Scientist: This site is mostly grease with a polar rim. The target, an SCP2 domain-containing protein from Brevibacillus, offers a patch of phenylalanine, methionine and leucine side chains, edged by a lysine, an aspartate and an asparagine. A binder has to cover the oily part without burying charge there, and still satisfy the rim. Everything we say about structure or binding comes from a structure prediction model; none of it is measured in an assay.
The target chain: MTVQETMAALADKINANPAGLEGLRAVFHFQLKDSGLFQITFSENAVSVVEGGPDEAACILEMSDSNFIKLVRGELNPTMAFMMGKLKVKGDLGLSLKLQSILQKYQ
The starting nanobody, which is the first current lead: QVQLQESGGGLVQAGGSLRLSCAASGSTSSILIMGWYRQAPGKQRELVAVIVGESPNYADSVKGRFTISRDNAKNTVYLQMDSLRPEDTAVYYCNAVLSNYRQDRYWGQGTQVTVSS

The two are predicted to dock like this:
């Protein structure tokens, strides 16, 4: 699956059952090495994904395309990835940990 | 600033156990993540275990044998290492990551663990 397909599938899973978001309101940027910049916006009970970064993000996550796919599939733990340097975080590290908790619910 | 001091390393026979400690001092209230790395001679340093709050994660090579835990009152993190193998021989390093915007990292000086067959 491509990054675009992986993000779309994730968004579809979340929007079909958004209780796992636990009311999260945040904008994240994902800077992917080959696929470029994506924005994911959490709106308490929904998620949207767009190419680019039209809004200011509280947290920017930088990683390879392959590591992004692994993270969404549950094949790479985000905290382990961060500590190994496979995931870089700019901004609110605590918010990135909350994202990890949410992603685990939708694997 | 944060200072980290590891202790508890030593020589142990295969199948044995050791408990490592990492005491943090200084500005410890900002510590968000603590973890253990190890580096065997001639190899790259590798992550062994990490703890965020009370939520541990482990490298596959140590799952079921090692346990990371913390004592917030003592600002200390532990690595309980059971069923030790010769391939666990390494210098073990404690690491702390702060919650600040830079995600500043601090390292201990390391403690040697040697597992004899």
């Amino acid at each position: 699956m491509t990054v675009q397909e992986t993000m779309a599938a994730l968004a579809d899973k979340i929007n079909a059952n958004p209780a796992g978001l636990e009311g999260l309101r945040a904008v994240f940027h994902f800077q992917l090495k080959d696929s470029g910049l994506f924005q994911i916006t959490f709106s308490e009970n929904a998620v949207s994904v767009v190419e680019g970064g039209p809004d200011e993000a509280a947290c920017i996550l930088e990683m390879s395309d392959s590591n992004f796919i692994k993270l969404v599939r549950g094949e790479l733990n985000p905290t382990m990835a961060f500590m190994m340097g496979k995931l870089k975080v700019k901004g609110d590290l605590g918010l990135s940990l909350k994202l990890q908790s949410i992603l685990q619910k939708y694997q | 600033q944060v200072q980290l001091q590891e202790s508890g390393g030593g020589l142990v026979q295969a199948g044995g156990s050791l408990r490592l400690s990492c005491a943090a001092s200084g500005s410890t209230s900002s510590i968000l993540i603590m973890g253990w790395y190890r580096q065997a001679p001639g190899k790259q340093r590798e992550l062994v275990a990490v703890i965020v709050g009370e939520s541990p994660n482990y490298a596959d090579s140590v799952k079921g044998r090692f346990t990371i835990s913390r004592d917030n009152a003592k600002n200390t993190v532990y690595l309980q290492m059971d069923s030790l193998r010769p391939e666990d021989t390494a210098v073990y390093y404690c690491n702390a990551v702060l919650s600040n915007y830079r995600q500043d990292r601090y390292w201990g000086q390391g403690t040697q663990v040697t597992v004899s067959s």
Both are numbered sequentially along the chain shown. Which parts of the nanobody face the patch?

Colleague: All three CDRs, plus some framework. In CDR1, Leu32 sits on the target's Leu93 and Leu97, and Ile33 on its Phe82 and Met83. Framework residues Tyr37 and Leu47 also meet Met83. In CDR2, Asn57 hydrogen-bonds to the target's Asn77 and touches Met80. CDR3 covers the middle, with Val97 against Phe82 and Met83.

Scientist: Start in CDR3, with proline in place of Arg102. The arginine has no steady contact with the target. What happens?

Colleague: The modelled interaction gets stronger, so proline is carried forward. Pro102 now lies against the target's Phe82, Val89, Lys90, Gly91 and Leu93, and the backbone of Ser99 hydrogen-bonds to the backbone of Leu93. Gln103 loses its bond to Gly91's backbone but gains contact with Lys90. Probably a compact, uncharged side chain suits this greasy surface better than arginine, particularly near a lysine.

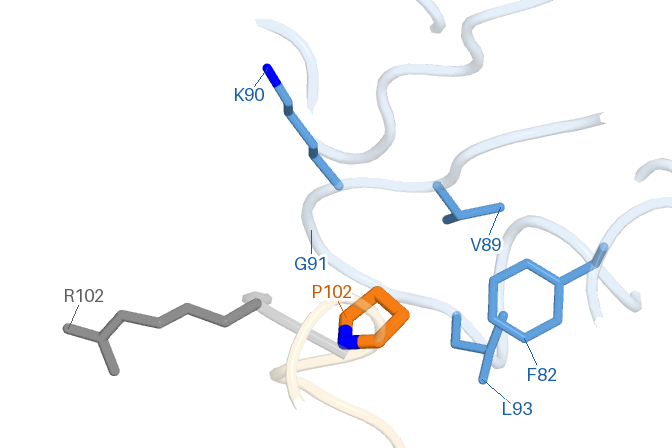
Close-up of proline in place of Arg102, with the old side chain in gray, the new one in orange and the target's Phe82, Val89, Lys90, Gly91 and Leu93 in blue. Dashes in these pictures mark polar contacts in a single prediction; the discussion ignores those that don't recur across predictions.

Scientist: Next, glycine in place of Leu98, also in CDR3. The leucine only grazes the target's Leu93.

Colleague: The modelled interface deteriorates, and the current lead stays. Gly98 makes the same slight contact, but its neighbor Pro102 loses Phe82, Val89 and Lys90. Glycine is the most flexible residue, so the loop may no longer hold the proline in place.

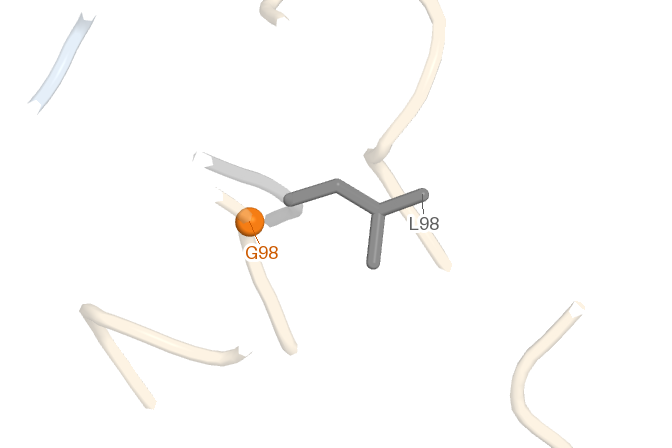
Close-up of glycine in place of Leu98, where no target residue is close enough to be drawn.

Scientist: What about aspartate in place of Val97? The valine now touches the target's Phe82, Met83 and Leu93.

Colleague: That mutation is predicted to be very harmful and is dropped. Asp97 keeps only Phe82, and Pro102 and Gln103 both lose Lys90. A negative charge is likely a poor match for such an oily spot.

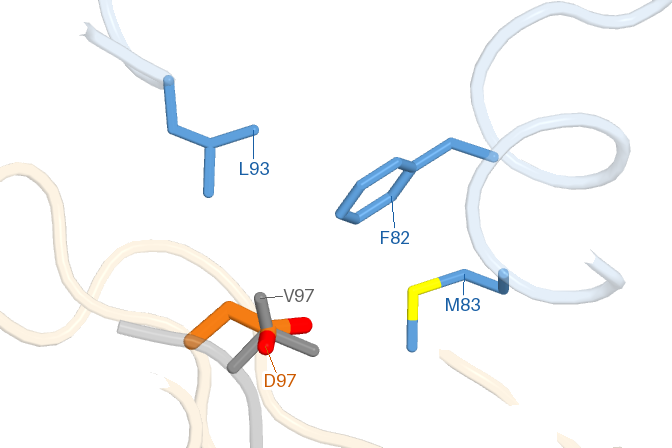
Close-up of aspartate in place of Val97, with the target's Phe82, Met83 and Leu93.

Scientist: In CDR1, consider phenylalanine in place of Leu32, which rests on the target's Leu93 and Leu97.

Colleague: The model gives a predicted loss, so leucine remains. Oddly, Phe32 keeps both leucines and adds Gly94. The contacts don't explain the result; the larger ring may simply fit less well.

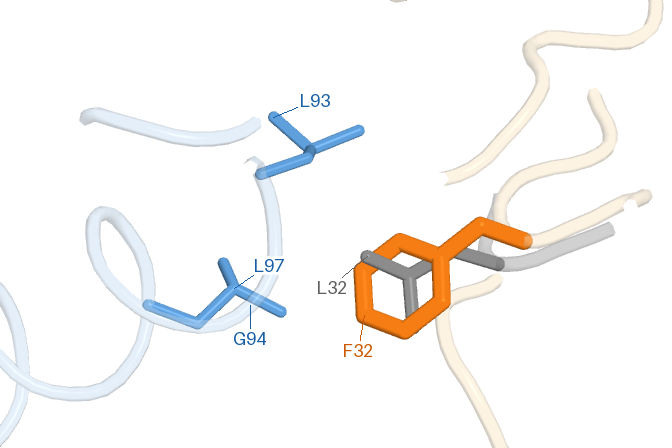
Close-up of phenylalanine in place of Leu32, with the target's Leu93, Gly94 and Leu97.

Scientist: Back to position 98, this time with phenylalanine in place of Leu98 and its light touch on Leu93.

Colleague: Predicted to be harmless: the variant ranks about level with the current lead, which is kept. Phe98 has the same marginal contact with the target's Leu93. Another large nonpolar side chain seems acceptable here.

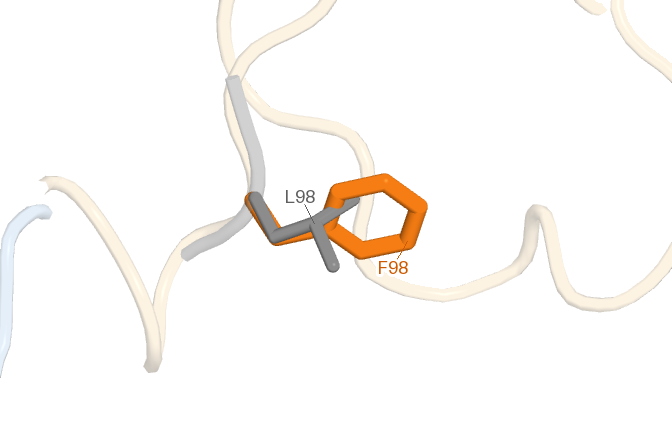
Close-up of phenylalanine in place of Leu98, where no target residue is close enough to be drawn.

Scientist: And arginine in place of Ser99? The serine's contact is a backbone-to-backbone hydrogen bond with the target's Leu93.

Colleague: By the model, this variant is more likely to bind, and it becomes the current lead. The backbone bond persists, and no new steady contact appears, so the contact list doesn't account for the gain. One possibility is a general attraction between arginine's positive charge and the target's nearby Asp92.

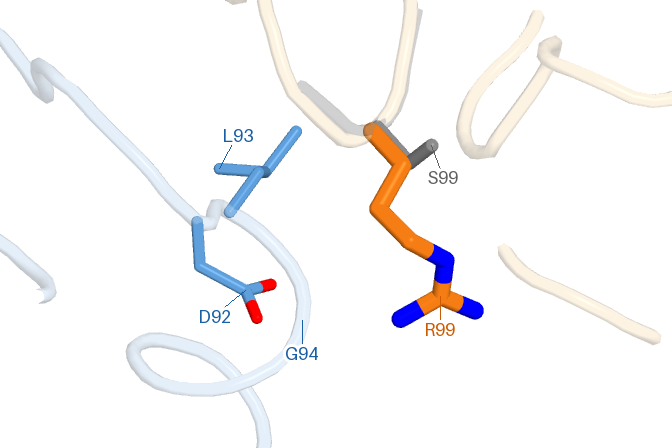
Close-up of arginine in place of Ser99, with the target's Asp92, Leu93 and Gly94.

Scientist: With Arg99 in place, does glycine for Leu98 deserve another look? The leucine still just grazes the target's Leu93.

Colleague: It brings a large predicted loss, and the mutation is rejected again. Arg99 does reach Asp92 in this model, and Ile33 reaches Leu97, yet Pro102 once more gives up Phe82, Val89 and Lys90. That repeat fits the idea that a flexible glycine unsettles the loop.

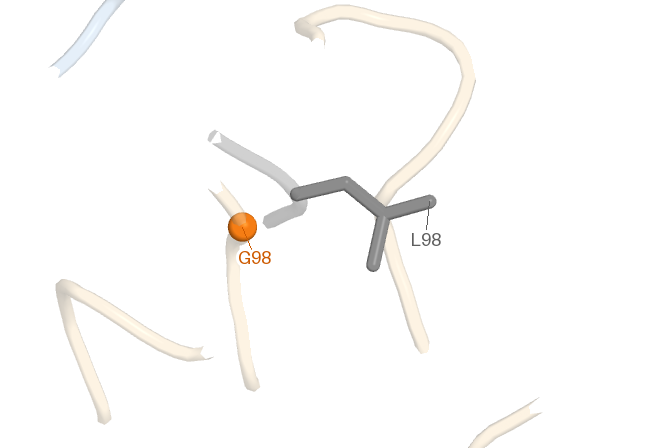
Close-up of glycine in place of Leu98 in the variant carrying Arg99, where no target residue is close enough to be drawn.

Scientist: Turn to CDR2: valine in place of Asn57, which hydrogen-bonds to the target's Asn77 and touches Met80.

Colleague: The modelled interaction gets weaker, so asparagine stays. Val57 still meets Met80 but has no hydrogen bond to Asn77. A nonpolar side chain can't replace that polar link, which is the likely cost.

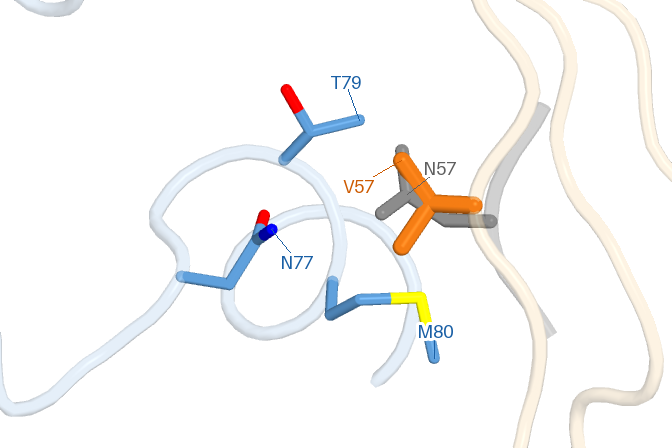
Close-up of valine in place of Asn57, with the target's Asn77, Thr79 and Met80.

Scientist: Now a pair: histidine in place of Asn57, with its Asn77 and Met80 contacts, and valine in place of Leu98, with its slight one to Leu93.

Colleague: Together they are predicted to be strongly harmful, and neither is kept. His57 retains the bond to the target's Asn77 and adds Thr79, while Val98 touches Leu93 as lightly as before. Pro102, however, loses Phe82, Val89 and Lys90. The same loss accompanies glycine at 98, which makes the smaller valine a suspect, but the pair can't be separated.

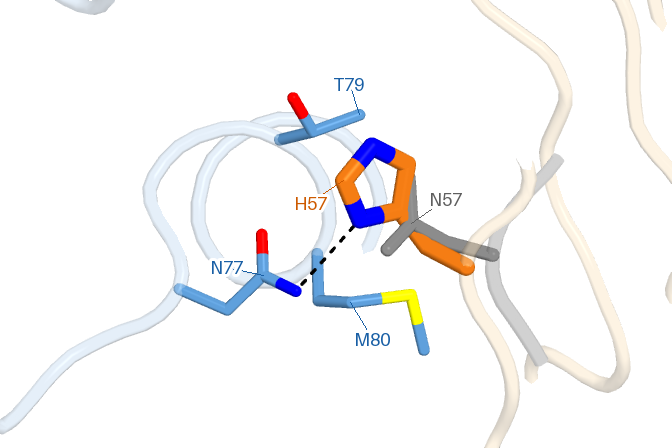
Close-up of histidine in place of Asn57, with the target's Asn77, Thr79 and Met80.

Scientist: Another pair: alanine in place of Leu32, which covers the target's Leu93 and Leu97, and serine in place of Asn100, a CDR3 residue lightly touching Gly91 and Asp92.

Colleague: This variant is less likely to bind, by the model, and the current lead is unchanged. Ala32 makes only slight contact with Leu93 and none with Leu97; Ser100 keeps Gly91 but not Asp92. Both side chains shrink, so lost coverage is a plausible cause, with no way to divide the blame.

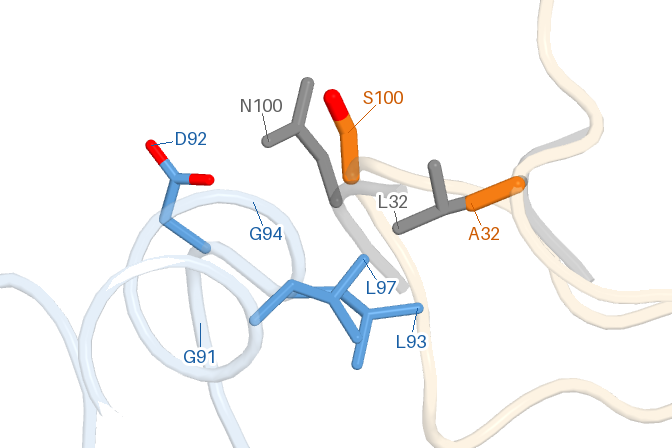
Close-up of alanine in place of Leu32 and serine in place of Asn100, with the target's Gly91, Asp92, Leu93, Gly94 and Leu97.

Scientist: If charge is a problem at 97, try a greasy change: leucine in place of Val97, which touches the target's Phe82, Met83 and Leu93.

Colleague: Even so, the modelled interface deteriorates badly, and valine stays. Leu97 holds Phe82 and Met83 but not Leu93, while Pro102 loses Lys90 and Arg105 loses Phe82. Being nonpolar is evidently not enough; the larger side chain may crowd this spot.

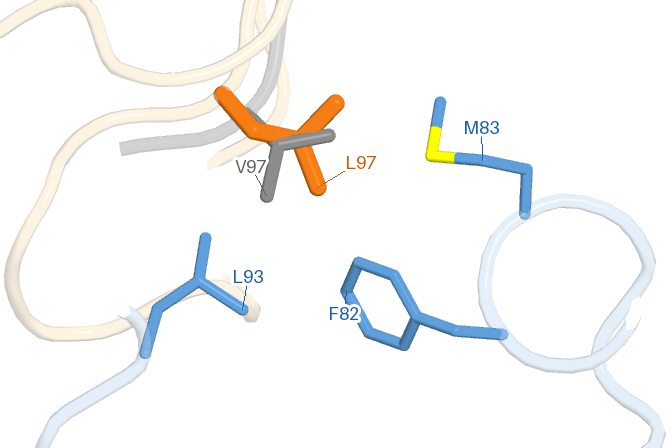
Close-up of leucine in place of Val97, with the target's Phe82, Met83 and Leu93.

Scientist: And a polar choice in CDR1, asparagine in place of Leu32 on the target's Leu93 and Leu97?

Colleague: A large predicted loss, so it goes no further. Asn32 keeps Leu93 but drops Leu97. A polar side chain is probably a poor partner for two leucines.

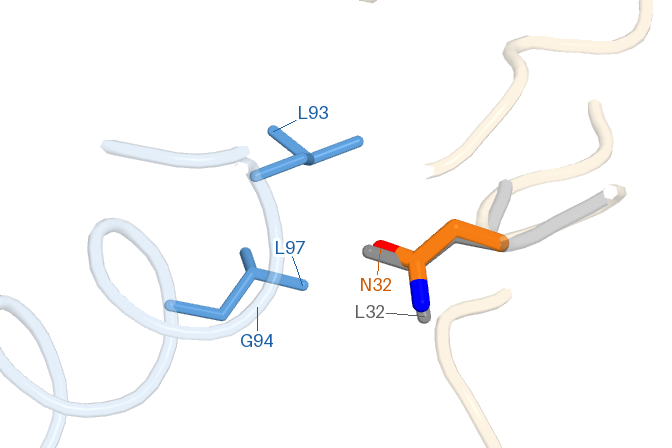
Close-up of asparagine in place of Leu32, with the target's Leu93, Gly94 and Leu97.

Scientist: Next, alanine in place of Asn57, the partner of the target's Asn77 and Met80, together with isoleucine in place of Val97, which meets Phe82, Met83 and Leu93.

Colleague: The modelled interaction becomes much weaker, and both are discarded. Ala57 has only Met80, without the bond to Asn77, and Ile97 no longer reaches Leu93. Lost polarity at 57 and added bulk at 97 could each contribute, but this variant can't say how much.

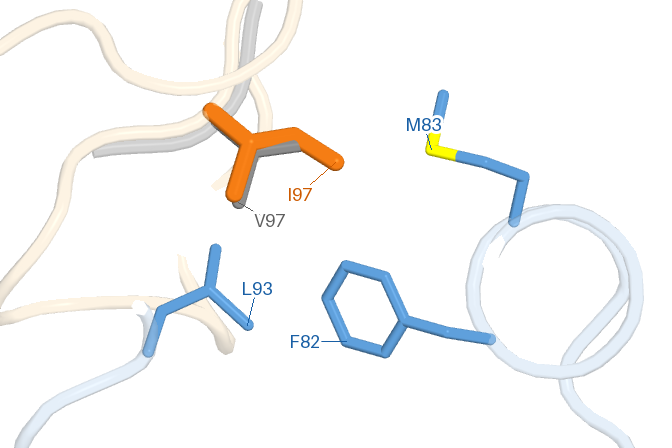
Close-up of isoleucine in place of Val97, with the target's Phe82, Met83 and Leu93.

Scientist: Another CDR3 pair: glutamate in place of Gln103, which touches the target's Lys90, and phenylalanine in place of Arg105, which touches Phe82 and hydrogen-bonds to its backbone.

Colleague: A predicted gain, and the pair enters the current lead. Glu103 stays against Lys90, now with opposite charge. Phe105 gives up the hydrogen bond but covers both Phe82 and Met83, and Pro102 touches Gly91. Charge pairing and an aromatic side chain on a greasy surface both make sense, though the two mutations aren't tested apart.

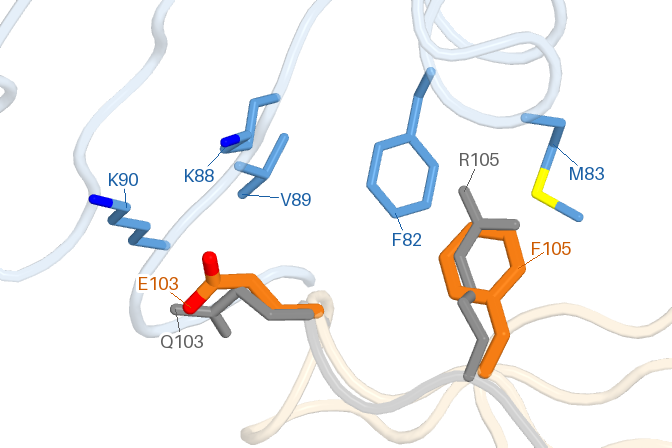
Close-up of phenylalanine in place of Arg105 and glutamate in place of Gln103, with the target's Phe82, Met83, Lys88, Val89 and Lys90.

Scientist: Does this new background change the picture for glycine in place of Leu98, still only brushing the target's Leu93?

Colleague: No, it is again predicted to be very harmful, and leucine stays. Tyr101 picks up Phe82, but Pro102 loses Phe82, Val89 and Lys90, as in both earlier backgrounds. Loop flexibility remains the likeliest explanation.

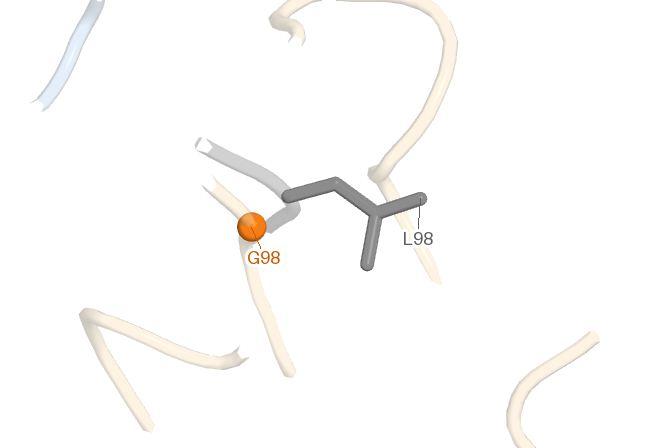
Close-up of glycine in place of Leu98 in the variant carrying Glu103 and Phe105, where no target residue is close enough to be drawn.

Scientist: Then arginine in place of Tyr101, whose only contact is a faint one with the target's Gly91.

Colleague: The model sees practically no difference, so the mutation is harmless but not adopted. Arg101 has no steady contact with the target. Since tyrosine contributes so little there, little is lost.

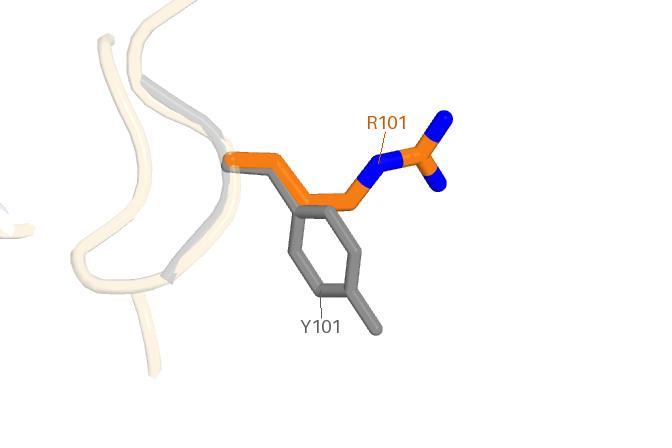
Close-up of arginine in place of Tyr101, where no target residue is close enough to be drawn.

Scientist: How about glycine in place of Asn100, which lightly touches the target's Gly91 and Asp92?

Colleague: It is predicted to be harmful, and asparagine is retained. Gly100 still grazes Gly91 but misses Asp92. Losing the polar side chain beside that aspartate may matter, although the original contact is slight.

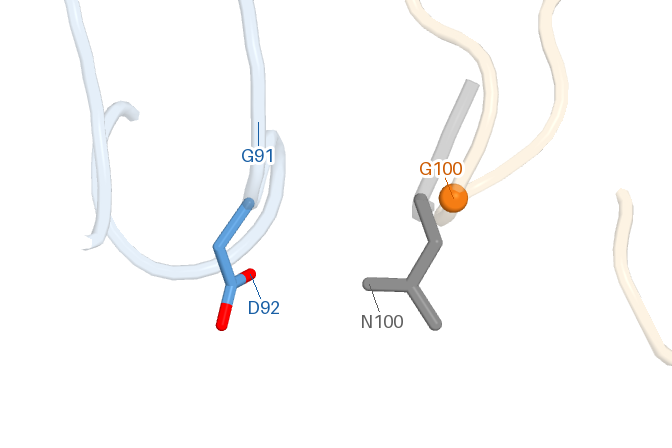
Close-up of glycine in place of Asn100, with the target's Gly91 and Asp92.

Scientist: Finally, valine in place of Ile33 in CDR1, where the isoleucine meets the target's Phe82, Met83 and Leu93.

Colleague: The modelled interaction holds about steady, and the current lead keeps isoleucine. Val33 touches only Met83, and Val97 loses Leu93. Those losses would suggest a penalty, so the contacts don't explain the tie; valine is at least similarly nonpolar.

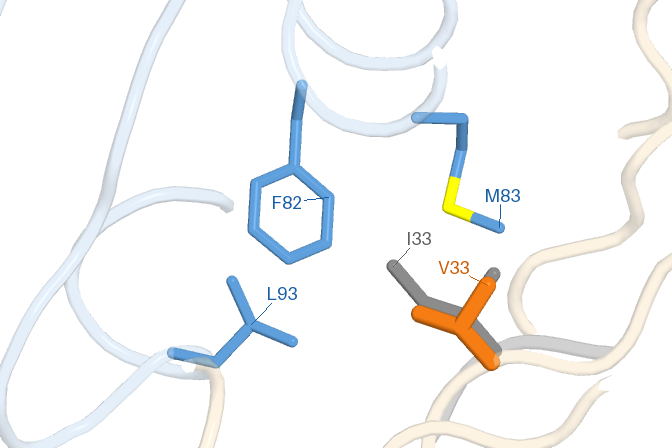
Close-up of valine in place of Ile33, with the target's Phe82, Met83 and Leu93.

Scientist: So which design ends up best?

Colleague: The one carrying Arg99, Pro102, Glu103 and Phe105. It ranks far better than the start, with a confident modelled interface, though whether it really binds is unknown.
The final nanobody: QVQLQESGGGLVQAGGSLRLSCAASGSTSSILIMGWYRQAPGKQRELVAVIVGESPNYADSVKGRFTISRDNAKNTVYLQMDSLRPEDTAVYYCNAVLRNYPEDFYWGQGTQVTVSS

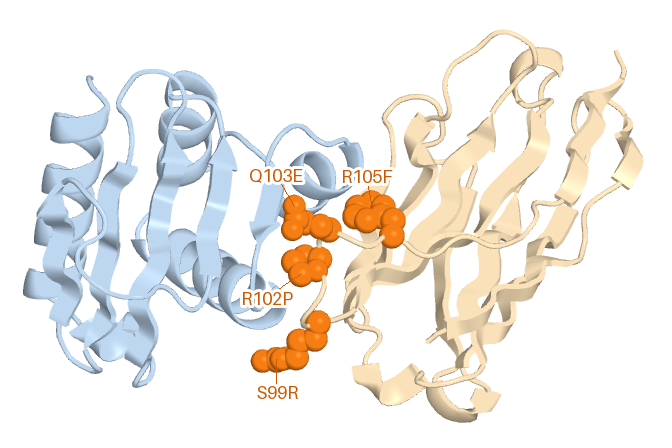
The whole final complex, with the target in pale blue, the binder in pale orange and the side chains that differ from the start as orange spheres.

Scientist: What does this target want from a binder, then?

Colleague: The predictions favor a snug, nonpolar center with polar contacts at the rim. In the binder, keep leucine at 32 over the target's Leu93 and Leu97: phenylalanine and asparagine both do worse, and alanine fails in a pair. Keep valine at 97, since aspartate and leucine are each very harmful, and isoleucine fails alongside another change. Position 33 accepts isoleucine or valine.

Scientist: And the rest of CDR3?

Colleague: Proline at 102 is favored over arginine, and it appears to depend on residue 98. Leucine or phenylalanine works there; glycine fails in three backgrounds, and valine is in doubt because it is tested only in a pair. Arginine at 99 helps for reasons the contacts leave open. Glutamate at 103, facing the target's Lys90, and phenylalanine at 105, on Phe82 and Met83, are favored as a pair only. Asparagine at 100 beats glycine, while 101 tolerates tyrosine or arginine.

Scientist: At the rim?

Colleague: Keep asparagine at 57 for its bond to the target's Asn77. Valine loses that bond and does worse; histidine keeps it, but its paired test settles nothing. Above all, avoid charge or extra bulk at 97, polarity at 32 and glycine at 98.